The target is the antitoxin HigA from Acaryochloris.

Target sequence: MRMHDPAHPGEILQEFYMEPYGLSARDFAKRLGVSHSTVARVVSQQTAVSADMALRLEKAVGLSAETWLGMQKNRDLWLASQADTHEEIEAIDFDQLAIAG

Starting nanobody, numbered sequentially along the chain: EVQLVESGGGVVQPGGSLRLSCAASGFTLSEYLTYWYRQAAGIERELIASITADGITAYVKSVKGRFTISRDNSENTMYLQMNSLRAEDTGLYYCAKRNRPGGVVGRGYGGDDPYWGQGTLVTVSS

All structures and binding changes described here are computed predictions, not measurements.

The first variant combines G106F, D112M and D113Y in the binder's CDR3. Gly106 and Asp112 graze target Ala60 and Gly62, respectively, while Asp113 hydrogen-bonds to target Ser64 and Thr67. Modeling suggests that these mutations loosen binding, so the starting design remains the baseline. No reliable pose emerges. Losing the aspartate's hydrogen bonds is a plausible cause, but the three effects cannot be separated.

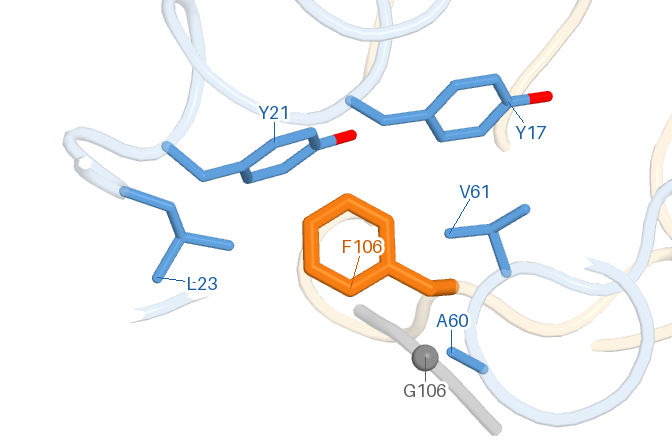
G106F, with the old residue in gray, the new one in orange, and target Tyr17, Tyr21, Leu23, Ala60 and Val61 in blue. Throughout, dashed lines are the polar contacts of just the one model drawn; the text goes by what most predictions agree on, which may be fewer bonds.

Next come I56V, R107N and G108W. Ile56 in CDR2 rests on target Pro20. In CDR3, Arg107 has no stable contact and Gly108 skims target residues Lys59 through Gly62. The predicted effect on affinity is beneficial, and this variant becomes the baseline. Val56 keeps the Pro20 contact, Asn107 stays free, and Trp108 only brushes target Gly62 and Leu63, so the contacts leave the gain unexplained.

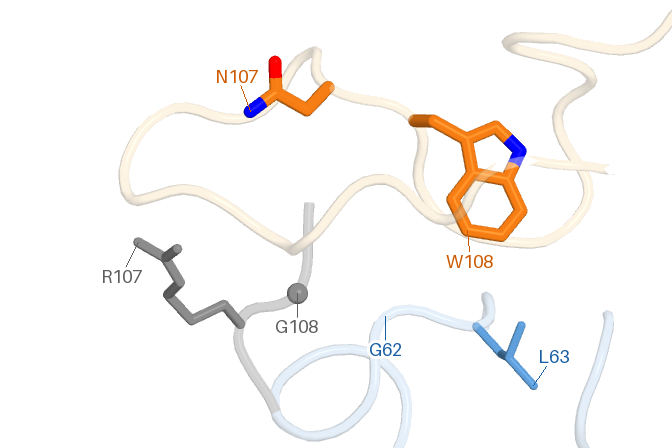
G108W and R107N near target Gly62 and Leu63, with the old binder overlaid on the new pose.

P101A replaces a CDR3 proline that makes no lasting contact with the target. If this mutation were made, binding would probably be greatly improved, and it is carried forward. Ala101 makes no lasting contact either, but the pose shifts. Proline restricts the backbone, so removing it may let the loop and the binder settle more favorably.

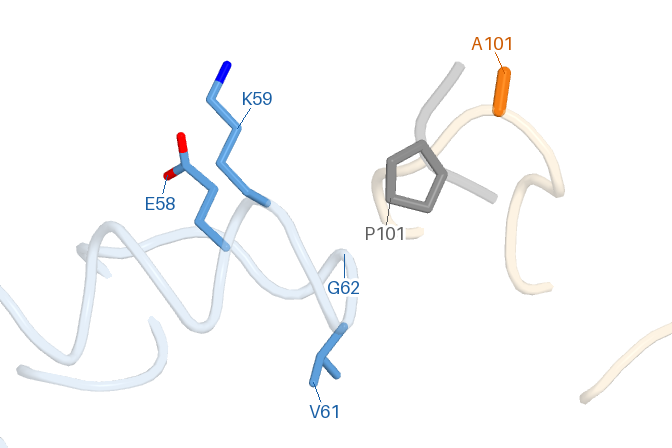
P101A with target Glu58, Lys59, Val61 and Gly62.

Y59S shrinks a CDR2 tyrosine that lightly touches target Glu11, Glu15 and Phe16. Swapping in serine is expected to make a stronger binder, and it joins the baseline. Ser59 still grazes Glu11 and Phe16. The ring may have taken up room at the interface while contributing little.

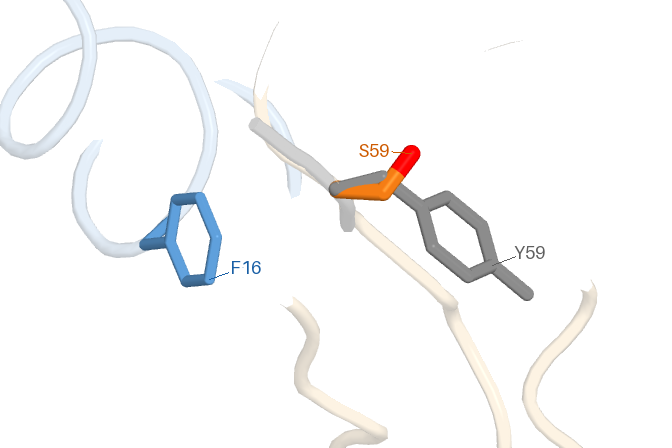
Y59S beside target Phe16.

Y35W changes a CDR1 tyrosine that hydrogen-bonds to target Tyr17. The modeled complex suggests much looser binding, so Tyr35 stays. Trp35 finds no stable contact. Binder Leu33 also loses its packing against Tyr17, and binder Arg98 its hydrogen bond to the target's Val61 backbone. Binder Trp108 now meets Tyr17, but apparently cannot compensate for a bulkier ring at position 35 that lacks the hydroxyl.

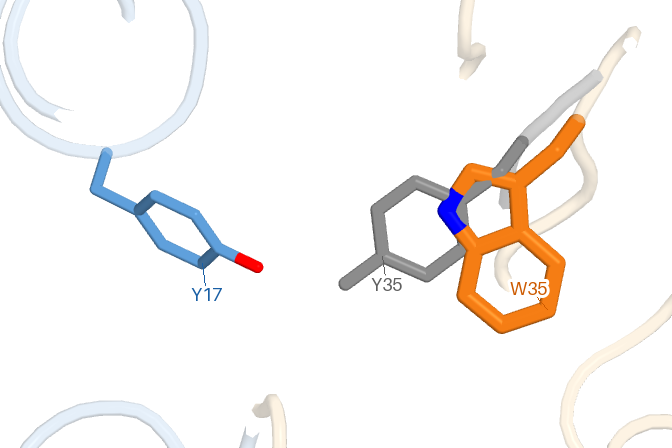
Y35W beside target Tyr17.

V56K, S59Y and V104Y are tried together. Val56 lies against target Pro20, Ser59 grazes target Glu11 and Phe16, and Val104 in CDR3 just reaches target Lys59. The computed effect on affinity is detrimental, and the baseline stands. Lys56 adds a hydrogen bond to the Pro20 backbone, Tyr59 makes only glancing contacts, and Tyr104 holds none. Restoring Tyr59 is a likely contributor, since the opposite mutation helps on its own.

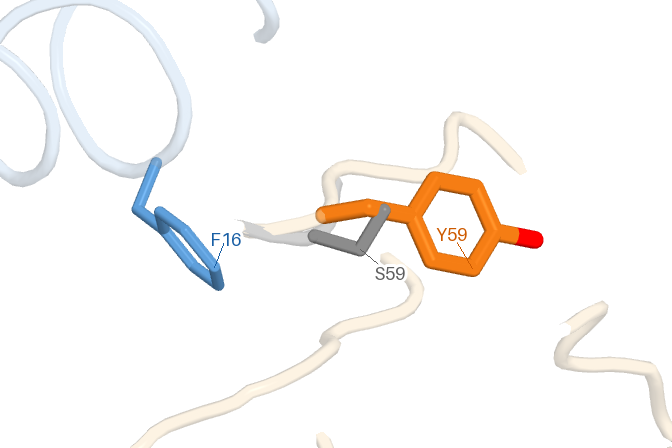
S59Y beside target Phe16.

T52R lengthens a CDR2 residue that sits against target Tyr21. With this mutation, binding would probably be severely compromised, so it is not kept. Arg52 still meets Tyr21 and adds a hydrogen bond to the target's Pro20 backbone. However, binder Leu33 and Tyr35 both lose target Tyr17, and binder Val60 loses target Ala7. Accommodating arginine seems to cost more than its new bond repays.

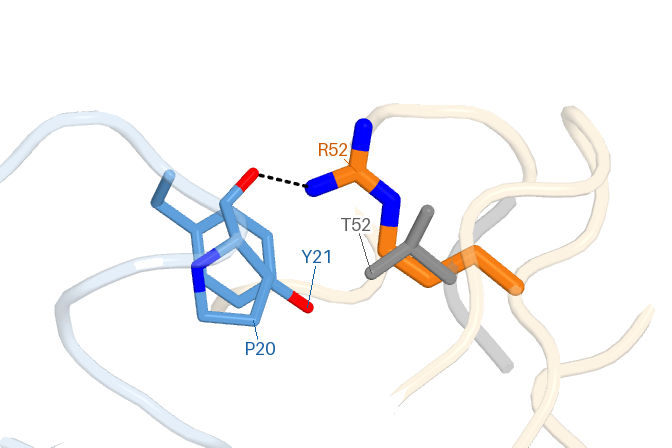
T52R with target Pro20 and Tyr21.

Another variant carries A58R, S59M and G111A. Ala58 in CDR2 rests on target Phe16, Ser59 brushes target Glu11 and Phe16, and Gly111 in CDR3 has no regular partner. Swapping these in is predicted to leave a much weaker binder, and none is retained. Arg58 spreads over target Glu15, Phe16 and Pro20 and forms a salt bridge with target Glu19, while contacts at the other two sites are unchanged. Meanwhile, binder Leu33 and Tyr35 lose target Tyr17, and binder Thr52 loses target Tyr21. The arginine may wedge these surfaces apart, though it is not tested alone.

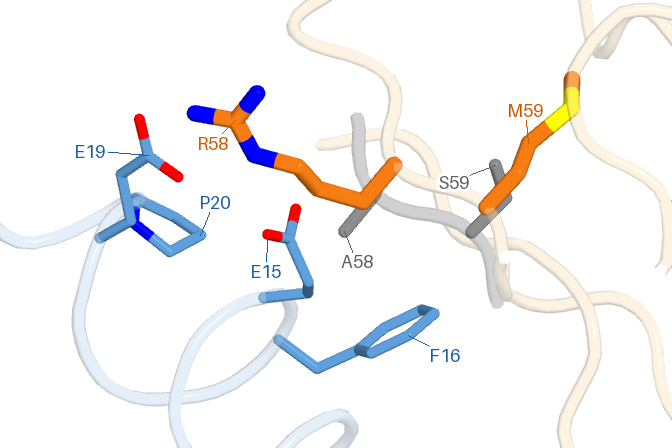
A58R and S59M with target Glu15, Phe16, Glu19 and Pro20.

T52I puts a hydrophobic side chain in place of the threonine against target Tyr21. The modeled complex points to much looser binding, and Thr52 stays. Ile52 holds no contact, the pose shifts, and the binder loses the Leu33 and Tyr35 contacts with target Tyr17 and the Arg98 bond to target Val61. Together with T52R, this suggests that the site has little room for anything larger than threonine.

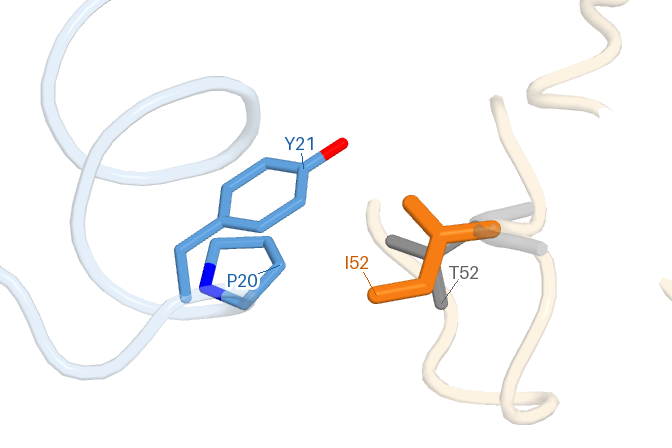
T52I with target Pro20 and Tyr21.

S50N alters a CDR2 serine lying against target Phe16. The expected effect on affinity is strongly detrimental, so the baseline is unchanged. Asn50 still touches Phe16, but binder Leu33, Tyr35 and Thr52 lose their hold on target Tyr17 and Tyr21. Even a modestly longer side chain here may push its neighbors off the target.

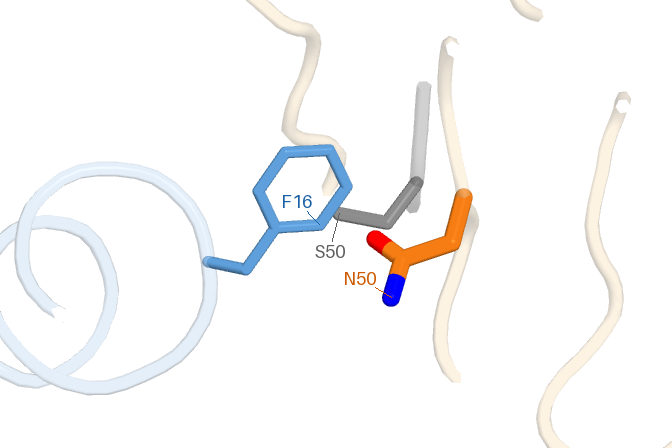
S50N beside target Phe16.

V56K is now paired with D112Y. Val56 rests on target Pro20, and Asp112 has no stable contact in this baseline. If both mutations were made, binding would probably be improved, and the pair is carried forward. Lys56 stays on Pro20. Tyr112 lies against target Glu58, Lys59, Leu63 and Ser64, hydrogen-bonding to Lys59 and, backbone to backbone, to Leu63. Binder Trp108 gains packing against target Val61 and a bond to the Lys59 backbone, while binder Asp113 gains one to the Ser64 backbone. This network makes Tyr112 the likelier contributor, perhaps helped by removing a negative charge near Glu58, but neither mutation is isolated.

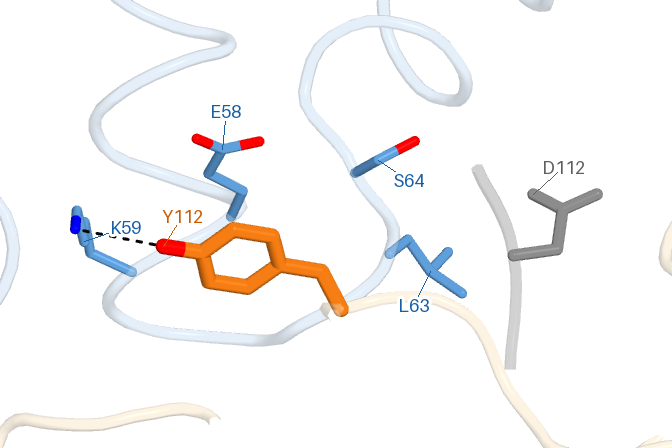
D112Y with target Glu58, Lys59, Leu63 and Ser64, the old binder overlaid on the new pose.

A53V, W108G and Y112P follow. Ala53 in CDR2 has no lasting contact, Trp108 engages target Lys59, Val61 and Gly62, and Tyr112 covers target Glu58, Lys59, Leu63 and Ser64. Swapping in all three is predicted to leave about as good a binder, so the baseline holds. Val53 and Gly108 make no stable contact, but Pro112 keeps most of the tyrosine's packing and the backbone bond to Leu63. Those shared features may matter more than either aromatic side chain.

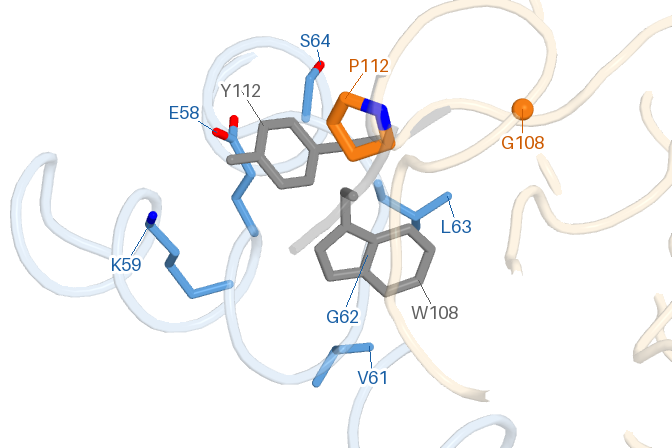
Y112P and W108G with target Glu58, Lys59 and Val61 through Ser64.

W108L alone replaces the tryptophan that bonds to the target's Lys59 backbone and rests on its Val61 and Gly62. The modeled complex suggests essentially unchanged binding, and Trp108 remains. Leu108 keeps none of those contacts, which implies that they add little net affinity.

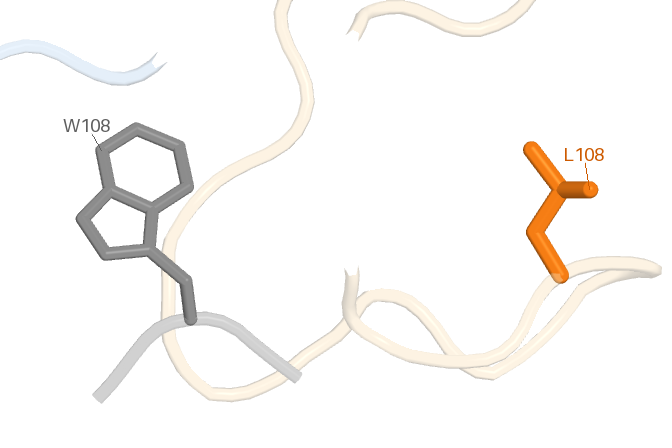
W108L, with the old binder overlaid on the new pose and no target residue near enough to draw.

Y35W is tried on the current baseline, where Tyr35 still hydrogen-bonds to target Tyr17. The predicted effect on affinity is detrimental, and tyrosine is kept. Trp35 only skims target Phe16 and Tyr17. Binder Lys56 gains a bond to the target's Pro20 backbone, but losses in two backgrounds suggest that the tyrosine's fit and hydrogen bond matter more.

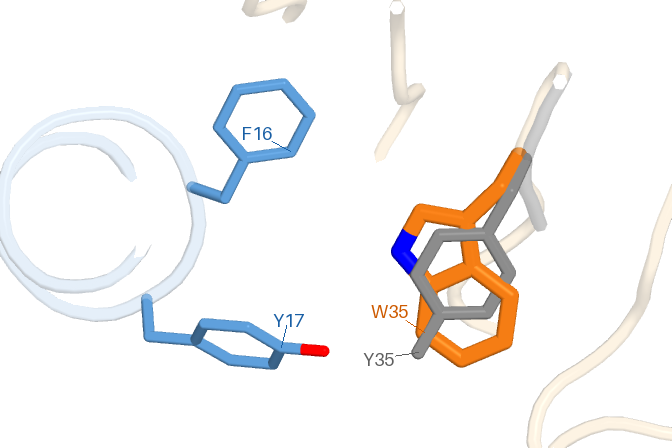
Y35W with target Phe16 and Tyr17.

S50T adds a methyl group to the serine against target Phe16. If it were made, binding would probably be about the same, so Ser50 stays. Thr50 preserves the Phe16 contact. Unlike asparagine, threonine keeps the hydroxyl and short reach of serine, which may explain the tolerance.

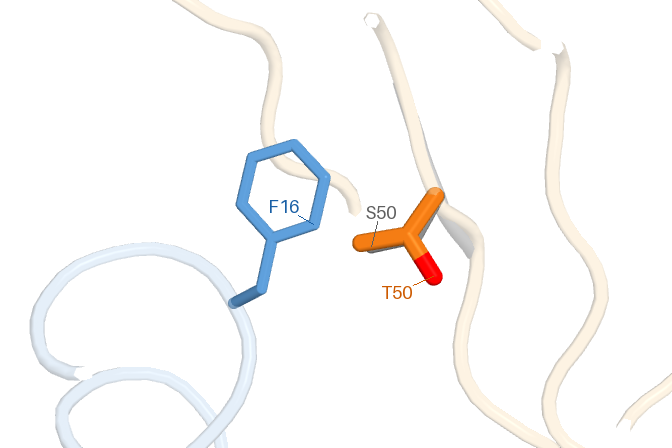
S50T beside target Phe16.

L33Y comes with W108S. Leu33 in CDR1 lies against target Tyr17, and Trp108 contacts target Lys59, Val61 and Gly62. Swapping in this pair is expected to give a weaker binder, and it is set aside. Tyr33 still meets Tyr17 and adds a hydrogen bond to the target's Phe16 backbone, while Ser108 disengages. Because position 108 tolerates other replacements, suspicion falls on the larger Tyr33, though its contacts show no obvious defect.

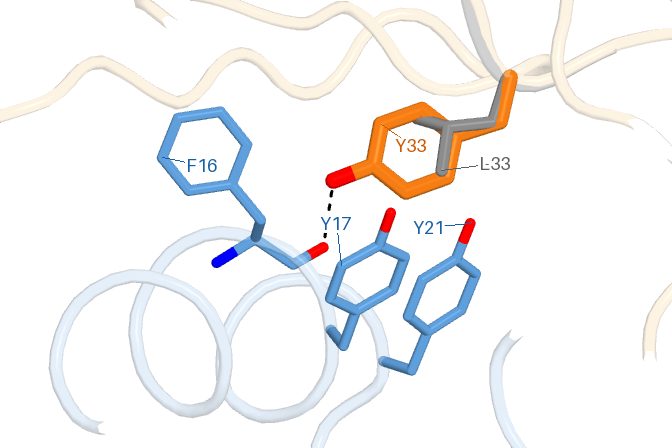
L33Y with target Phe16, Tyr17 and Tyr21.

K56F, A58V and D113L change three contact residues. Lys56 rests on target Pro20, Ala58 rests on target Phe16, and Asp113 hydrogen-bonds to target Ser64 and Thr67. Modeling suggests far looser binding, and the baseline stands. Without a trustworthy pose the cause is uncertain, but crowding at Phe16 and losing the aspartate's bonds are both candidates.

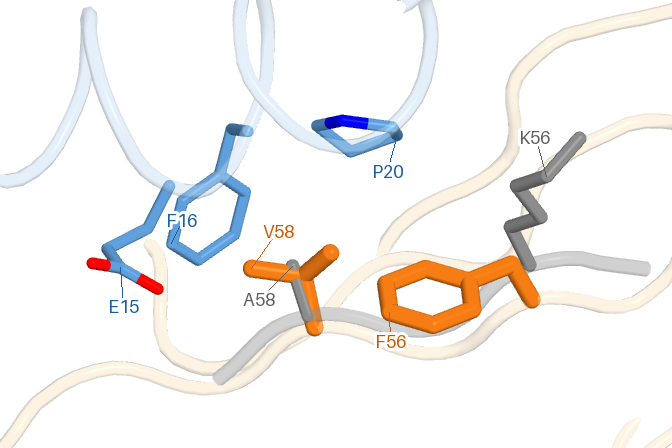
A58V and K56F with target Glu15, Phe16 and Pro20, the variant overlaid on the earlier design's pose.

A53V, S59Y and Y112S are combined next. Ala53 has no regular partner, Ser59 grazes target Glu11 and Phe16, and Tyr112 lies across target Glu58, Lys59, Leu63 and Ser64. The computed effect on affinity is detrimental, so none is adopted. Val53 and Tyr59 add no contacts, Ser112 comes away from the target, and binder Trp108 loses its contacts too. Serine may anchor the loop less well than tyrosine or proline, although restoring Tyr59 could also account for the loss.

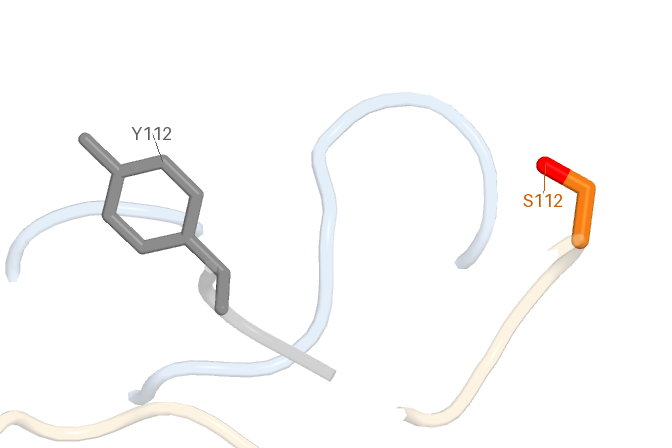
Y112S, with the old binder overlaid on the new pose and no target residue near enough to draw.

R98Y and D113W both lie in CDR3. Arg98 hydrogen-bonds to the target's Val61 backbone, and Asp113 to target Ser64 and Thr67. If both were made, binding would probably be compromised, and the baseline is retained. Tyr98 keeps a bond to Val61, but Trp113 has no stable contact and binder Trp108 disengages. The missing aspartate bonds are the likelier cause, although the two mutations are not separated.

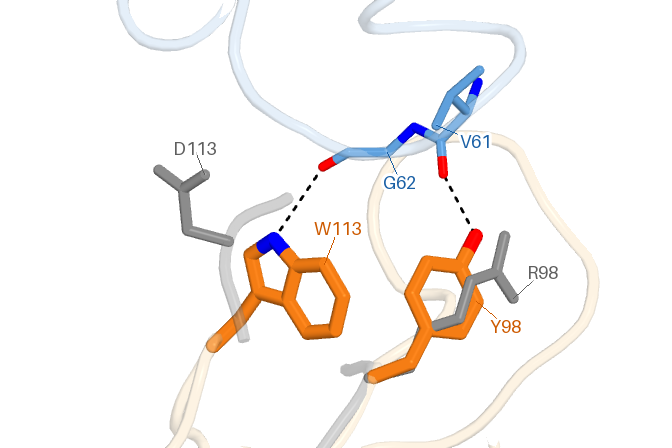
D113W and R98Y with target Val61 and Gly62, the old binder overlaid on the new pose.

The best design overall carries I56K, Y59S, P101A, R107N, G108W and D112Y relative to the start. It is predicted to bind far better than the starting nanobody, and its interface is modeled with confidence.

Final sequence: EVQLVESGGGVVQPGGSLRLSCAASGFTLSEYLTYWYRQAAGIERELIASITADGKTASVKSVKGRFTISRDNSENTMYLQMNSLRAEDTGLYYCAKRNRAGGVVGNWYGGYDPYWGQGTLVTVSS

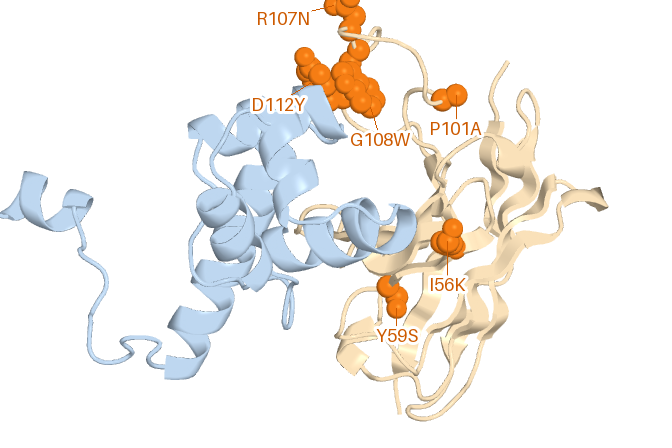
The whole final complex, with the target in pale blue, the binder in pale orange and side chains that differ from the start as orange spheres.

The predictions favor a binder that fits closely around the target's helical Phe16, Tyr17 and Tyr21. On the binder, that means leucine at 33 and a hydrogen-bonding tyrosine at 35 against Tyr17, serine or threonine at 50 and probably a small residue at 58 against Phe16, and threonine at 52 against Tyr21. Serine is preferred to tyrosine at 59, while position 56 can meet target Pro20 with isoleucine, valine or lysine.

The binder's framework supplies further contacts, though no variant tests them. Ile43, Glu46 and Glu88 meet the target's N-terminus, Leu47 and Val60 lie against target Phe16, and Lys61 makes a backbone hydrogen bond to target Glu11. Glu44 and Lys64 form salt bridges with target Lys73 and Glu15, respectively.

In CDR3, the predictions favor alanine over proline at 101, and a residue at 112, such as tyrosine or proline, that packs against the target and pairs with its Leu63 backbone. They also support keeping the hydrogen bonds of Arg98 and Asp113, although neither is mutated alone, whereas position 108 is permissive. The main thing to avoid is a substantially larger side chain at 35, 50 or 52, and probably at 33 or 58. A new hydrogen bond or salt bridge there does not rescue predicted affinity when the binder loses its hold on target Tyr17.